Engineer: The target is a Knr4/Smi1-like domain-containing protein from Actinomycetes: MGGVWAGVRERVLALRAAPNRRAVFGAYFKECGHGFALRPVLTEEQVEAVERRRGVTFPAEYRAFLLEVGAGGAGPDYGLFPVDPGEDAAPSGTDADADADTDADTDADIDTAPPLFRPERTAEWEEHQSAEPQRSAYGDTAGEAARFRADHAAWDARDDELLAALTDGALYVSEQGCAYYTLLALTGPERGTMWHDARAAAEGVIPVELAGSAERVTFAQWYVHWLTIAERRAWEEPARKEAGA

The starting minibinder has 92 residues: GDFLKELRKFIIVESIEVETEGSGESIKVRLTIKLSPNNEATQEFINFIRPYSEDRFGDRFSYDGETGTITVDLIDADELRHAELILKPVFR

Where do they meet?

Analyst: Binder helix 2 lies against target Phe25, Phe29, Tyr78 and Cys178, helix 3 meets target Tyr180, His196 and Glu203, and helix 1 reaches target Ala202. Every structure and effect discussed here is a computational estimate rather than a measurement.

Engineer: What happens with binder arginine in place of Lys5, alanine in place of Asp59 and glycine in place of Leu85?

Analyst: The modelled interface deteriorates, and the binder has no reliable placement. Glycine removes the side chain resting on target Tyr180 and His196 and may loosen helix 3, though its effect is not isolated.

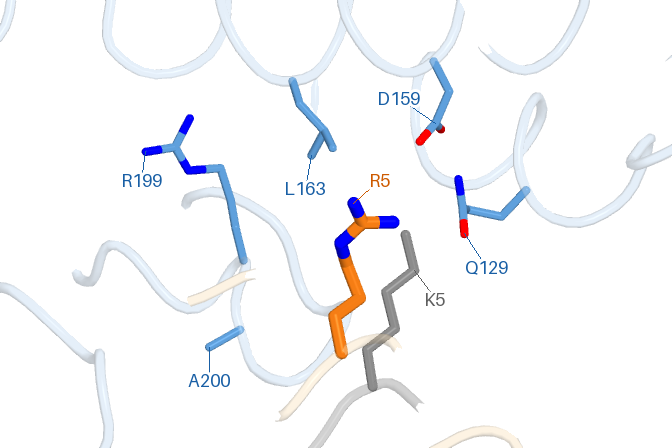
Arginine in place of Lys5 near target Asp159 and Ala200, with the old side chain gray, the new orange and target residues blue. Here and below, any dashes link polar atoms that lie close in one sampled model; the description keeps to bonds found in a majority of the models.

Engineer: And leucine in place of Asp2, glutamine in place of Arg50 and leucine in place of Phe91?

Analyst: These are predicted to be beneficial and give the new working design. Loop residue 2, previously unengaged, gains a hydrophobic contact with target Leu163, and binder Glu25 meets target Ala211. Positions 50 and 91 remain without lasting contacts.

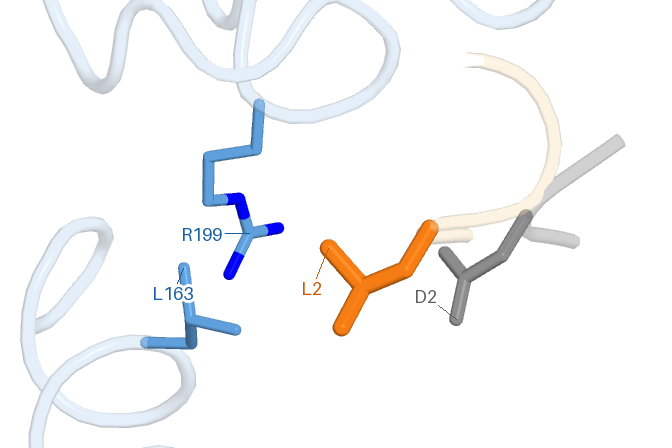
Leucine in place of Asp2, with target Leu163 and Arg199.

Engineer: What about valine in place of both Leu2 and Leu85, threonine in place of Lys5 and tyrosine in place of Phe48?

Analyst: The modelled interface deteriorates sharply, leaving no dependable pose. All the replaced residues touch the target, including Lys5 through a salt bridge to target Asp159, so several losses may combine.

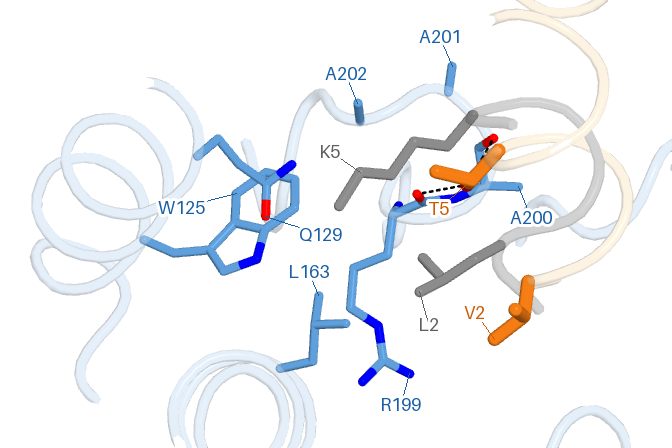
Threonine in place of Lys5 and valine in place of Leu2, with target Leu163 and Ala200.

Engineer: Arginine in place of Gln43, lysine in place of Ile75 and glutamine in place of Arg81?

Analyst: This design is predicted to be deleterious. Loop residue Lys75 approaches target Arg233, suggesting charge repulsion. Position 81 loses a marginal contact with target His196, while 43 has no regular partner either way.

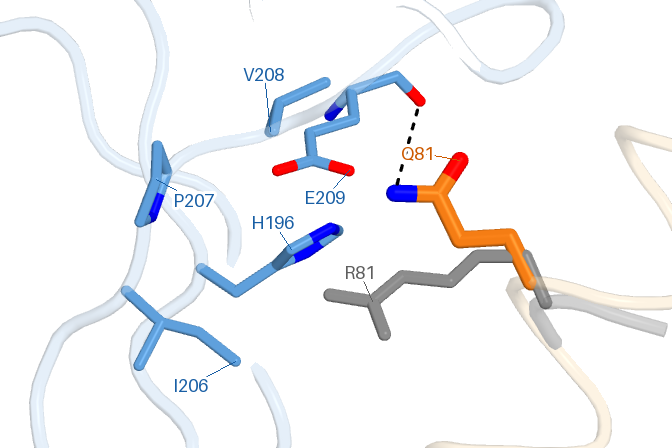
Glutamine in place of Arg81, with target His196 and Glu209.

Engineer: Tyrosine in place of Pro51, phenylalanine in place of Tyr52, asparagine in place of Asp55 and valine in place of Ile75?

Analyst: They are predicted to be strongly deleterious, and the placement becomes uncertain. The original three helix 2 residues all lie against target Phe29, and Asp55 hydrogen-bonds to target Tyr78, so the changes probably disturb a closely fitted patch.

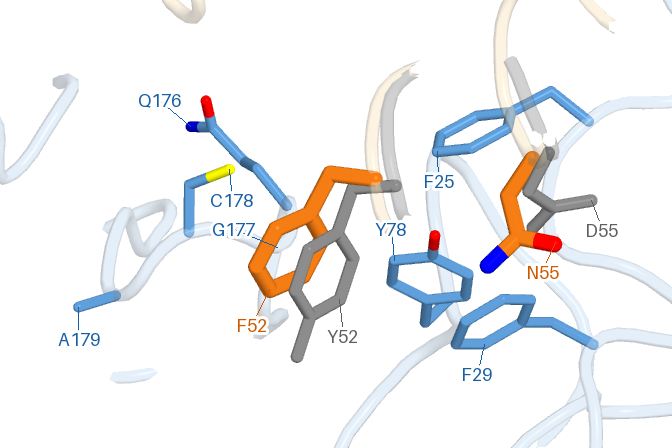
Phenylalanine in place of Tyr52 and asparagine in place of Asp55, laid onto the earlier pose beside target Phe29 and Tyr78.

Engineer: Methionine in place of Leu4, with lysine in place of both Pro51 and Leu85?

Analyst: The modelled interface deteriorates greatly, with no credible docking. Putting charges where nonpolar side chains meet target Phe29 and Tyr180 is a plausible cause.

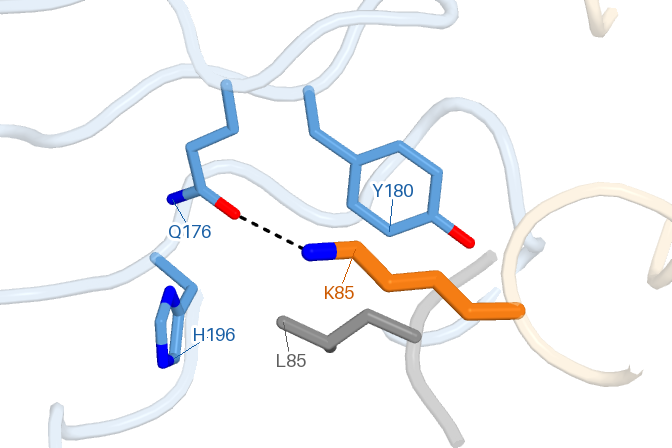
Lysine in place of Leu85, with target Tyr180 and His196.

Engineer: Proline in place of Phe3, glutamine in place of Arg81 and methionine in place of Ile86?

Analyst: The modelled interface improves, and all three are kept. On helix 3, Gln81 now hydrogen-bonds to target His196 and the Glu209 backbone, while Met86 only grazes target Cys178, where isoleucine packs. Pro3 stays unengaged. The new bonds may help, but the earlier Gln81 design lacks them, so context seems to matter.

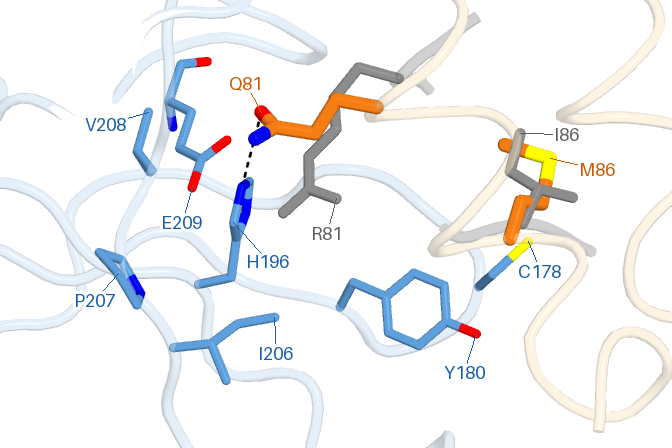
Glutamine in place of Arg81 and methionine in place of Ile86, with target Cys178, His196 and Glu209.

Engineer: Aspartate in place of Asn47 and alanine in place of Ser53?

Analyst: The pair is predicted to be beneficial and joins the working design. Neither helix 2 position holds a target contact before or after, so contacts do not explain the gain.

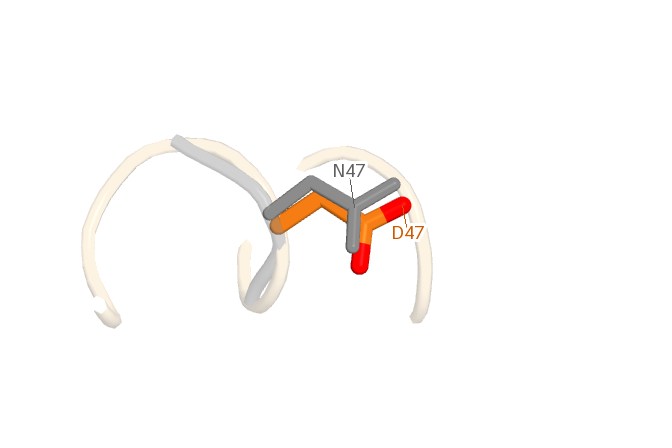
Aspartate in place of Asn47, with no target residue close enough to draw.

Engineer: Leucine in place of Glu25, aspartate in place of Gln81 and phenylalanine in place of Met86?

Analyst: Here the modelled interface deteriorates markedly. Residue 25 leaves target Ala211, and Phe86 only brushes target Cys178. Asp81 loses the bond to target His196, perhaps because it is shorter than glutamine.

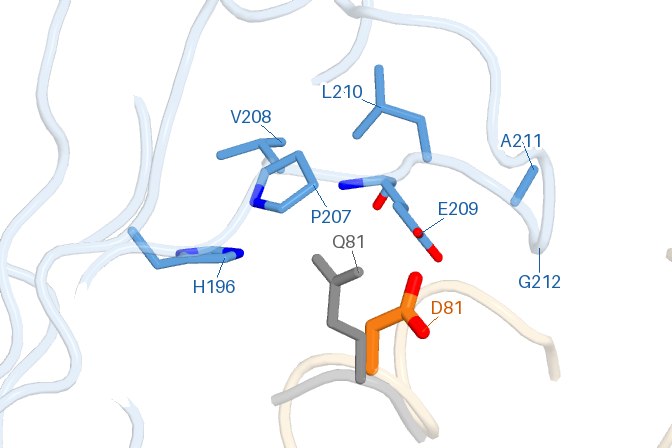
Aspartate in place of Gln81, with target His196 and Glu209.

Engineer: Valine in place of Leu4, glutamate in place of Leu85 and lysine in place of Arg92?

Analyst: That set is predicted to be highly deleterious and yields no trustworthy pose. Burying a carboxylate at leucine's site against target Tyr180 is probably costly, although the other changes may contribute.

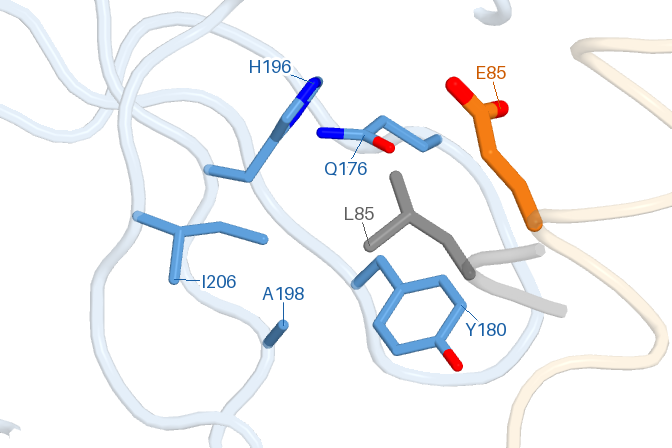
Glutamate in place of Leu85, with target Tyr180 and His196.

Engineer: Valine in place of Arg8, tyrosine in place of Phe48 and asparagine in place of Lys88?

Analyst: The modelled interface deteriorates. Tyr48 and Asn88 gain hydrogen bonds to the target's Cys178 backbone and Glu203, respectively. However, binder positions 8 and 5 lose theirs to the target backbone at Ala201 and Ala200, which may loosen helix 1's hold.

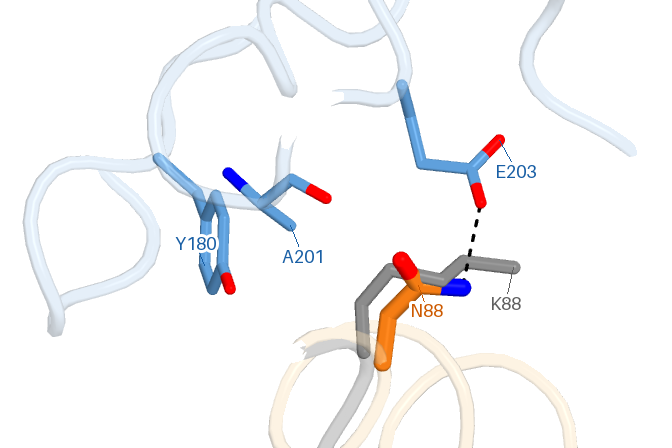
Asparagine in place of Lys88, with target Ala201 and Glu203.

Engineer: Tyrosine in place of Arg56, arginine in place of Lys88 and isoleucine in place of Pro89?

Analyst: The effect is predicted to be strongly deleterious. Tyr56 still meets target Phe25 but cannot form the salt bridge to target Asp77. Residue 89 leaves target Ala201, and binder Asp78 loses its hydrogen bonds. New salt bridges to target Glu203 apparently cannot compensate.

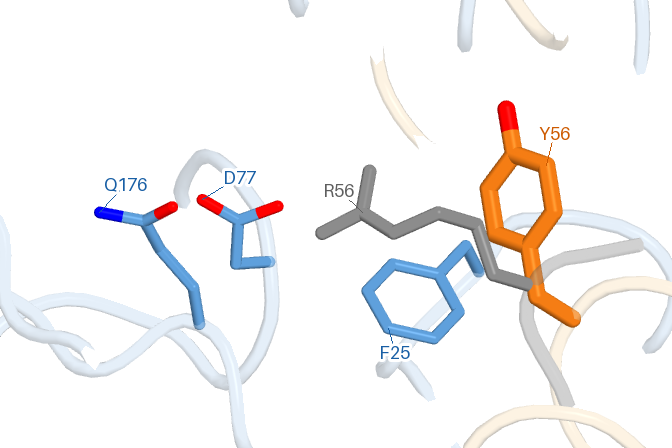
Tyrosine in place of Arg56, with target Phe25 and Asp77.

Engineer: Arginine in place of Gln81, serine in place of His82 and isoleucine in place of Pro89?

Analyst: The modelled interface deteriorates substantially. Ile89 keeps contact with target Ala201 this time, which points toward helix 3: Arg81 loses target His196 and Glu209, and Ser82 gives up histidine's faint contacts.

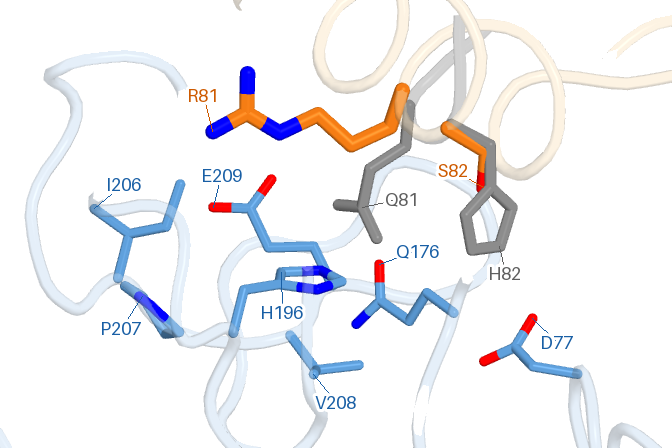
Arginine in place of Gln81 and serine in place of His82, with target Asp77, His196 and Glu209.

Engineer: Serine in place of Gly1, lysine in place of Val18, arginine in place of Gln43 and leucine in place of Glu84?

Analyst: The modelled interface improves, making this the working design. None of these positions consistently touches the target before or after, so the contacts offer no explanation.

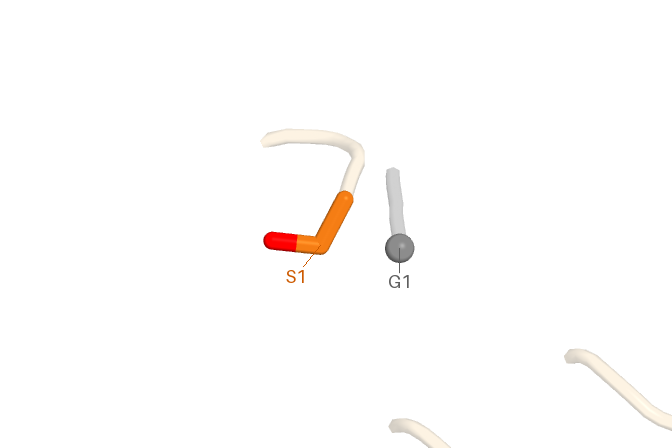
Serine in place of Gly1, with no target residue near enough to show.

Engineer: Alanine in place of both Leu4 and Glu25, valine in place of Ile49 and lysine in place of Asp55?

Analyst: Together they are predicted to be severely deleterious, leaving the pose unresolved. Lysine cannot accept hydrogen bonds as Asp55 can from target Tyr78 and the Gly26 backbone. The smaller side chains may also weaken packing on target Ala200, Ala211 and Cys178.

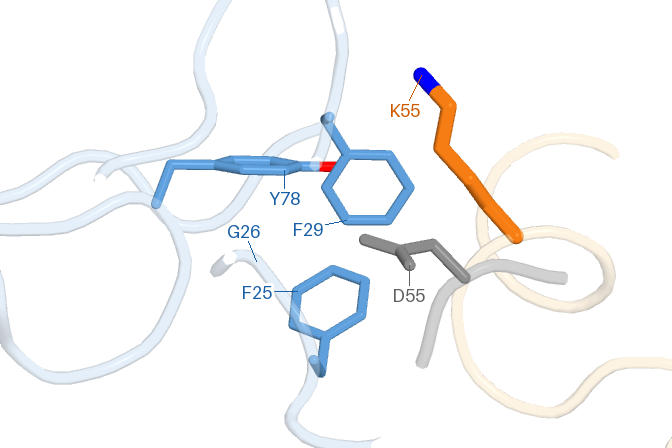
Lysine in place of Asp55, with target Gly26 and Tyr78.

Engineer: Phenylalanine in place of Leu4 and lysine in place of Arg56?

Analyst: The modelled interface deteriorates sharply. Phe4 reaches target Cys178, but Lys56 loses the salt bridge to target Asp77 despite keeping its charge, and binder Asp78 loses its hydrogen bonds. Arginine's reach may matter, though neither change is isolated.

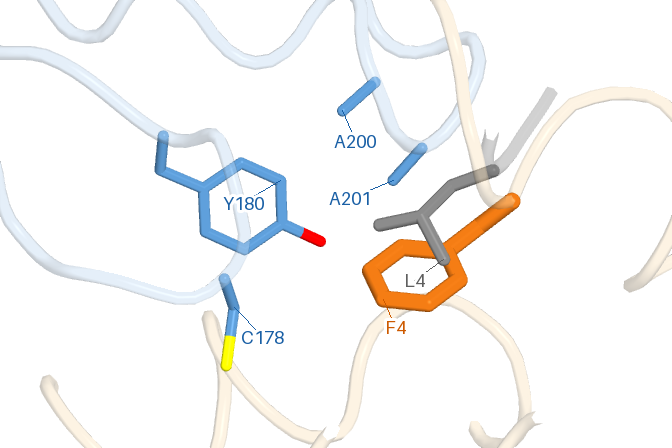
Phenylalanine in place of Leu4, with target Cys178 and Ala200.

Engineer: Arginine in place of both Asp47 and Gln81, lysine in place of Pro51 and isoleucine in place of Leu85?

Analyst: This is predicted to be strongly deleterious, and the binder shifts. Position 51 loses target Phe29, Arg81 finds no stable partner, and Ile85 retains target Tyr180 packing but loses the hydrogen bond there and the His196 contact. Position 47 remains unengaged. Helices 2 and 3 both seem to fit less well.

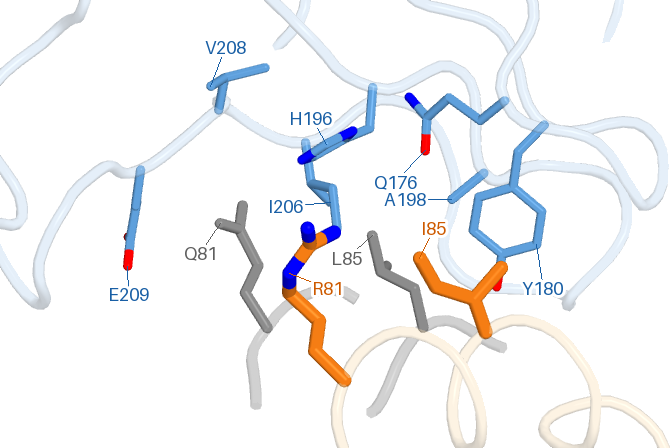
Isoleucine in place of Leu85 and arginine in place of Gln81, with target Tyr180, His196 and Glu209.

Engineer: Which design is best overall?

Analyst: The working design, predicted to be far better than the start, carries Ser1, Leu2, Pro3, Lys18, Arg43, Asp47, Gln50, Ala53, Gln81, Leu84, Met86 and Leu91: SLPLKELRKFIIVESIEKETEGSGESIKVRLTIKLSPNNEATREFIDFIQPYAEDRFGDRFSYDGETGTITVDLIDADELQHALLMLKPVLR

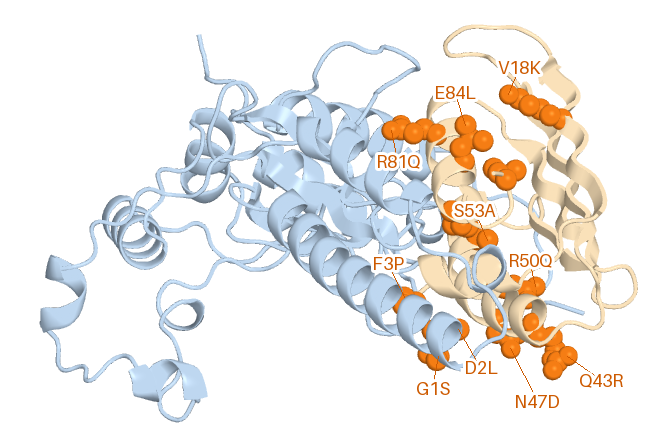
The final complex, with the target pale blue, the binder pale orange and side chains differing from the start as orange spheres.

Engineer: What does this target want from a binder?

Analyst: On helix 2, the predictions favor nonpolar and aromatic packing from Phe48, Ile49, Pro51 and Tyr52 across target Cys178 and Phe29, with Asp55 hydrogen-bonding to target Tyr78 and Arg56 pairing with target Asp77. On helix 3, they favor Leu85 against target Tyr180, neutral, polar Gln81 at target His196, Asp78 at target His225 and Lys88 at target Glu203. Near the amino terminus, they favor Leu4 on target Ala200 and positive Lys5 beside target Asp159.

They disfavor charge at binder positions 51 or 85, lysine at 75, and replacing Asp55, Arg56 or Leu85, even conservatively. Because the changes come in groups, each single-position preference remains an inference.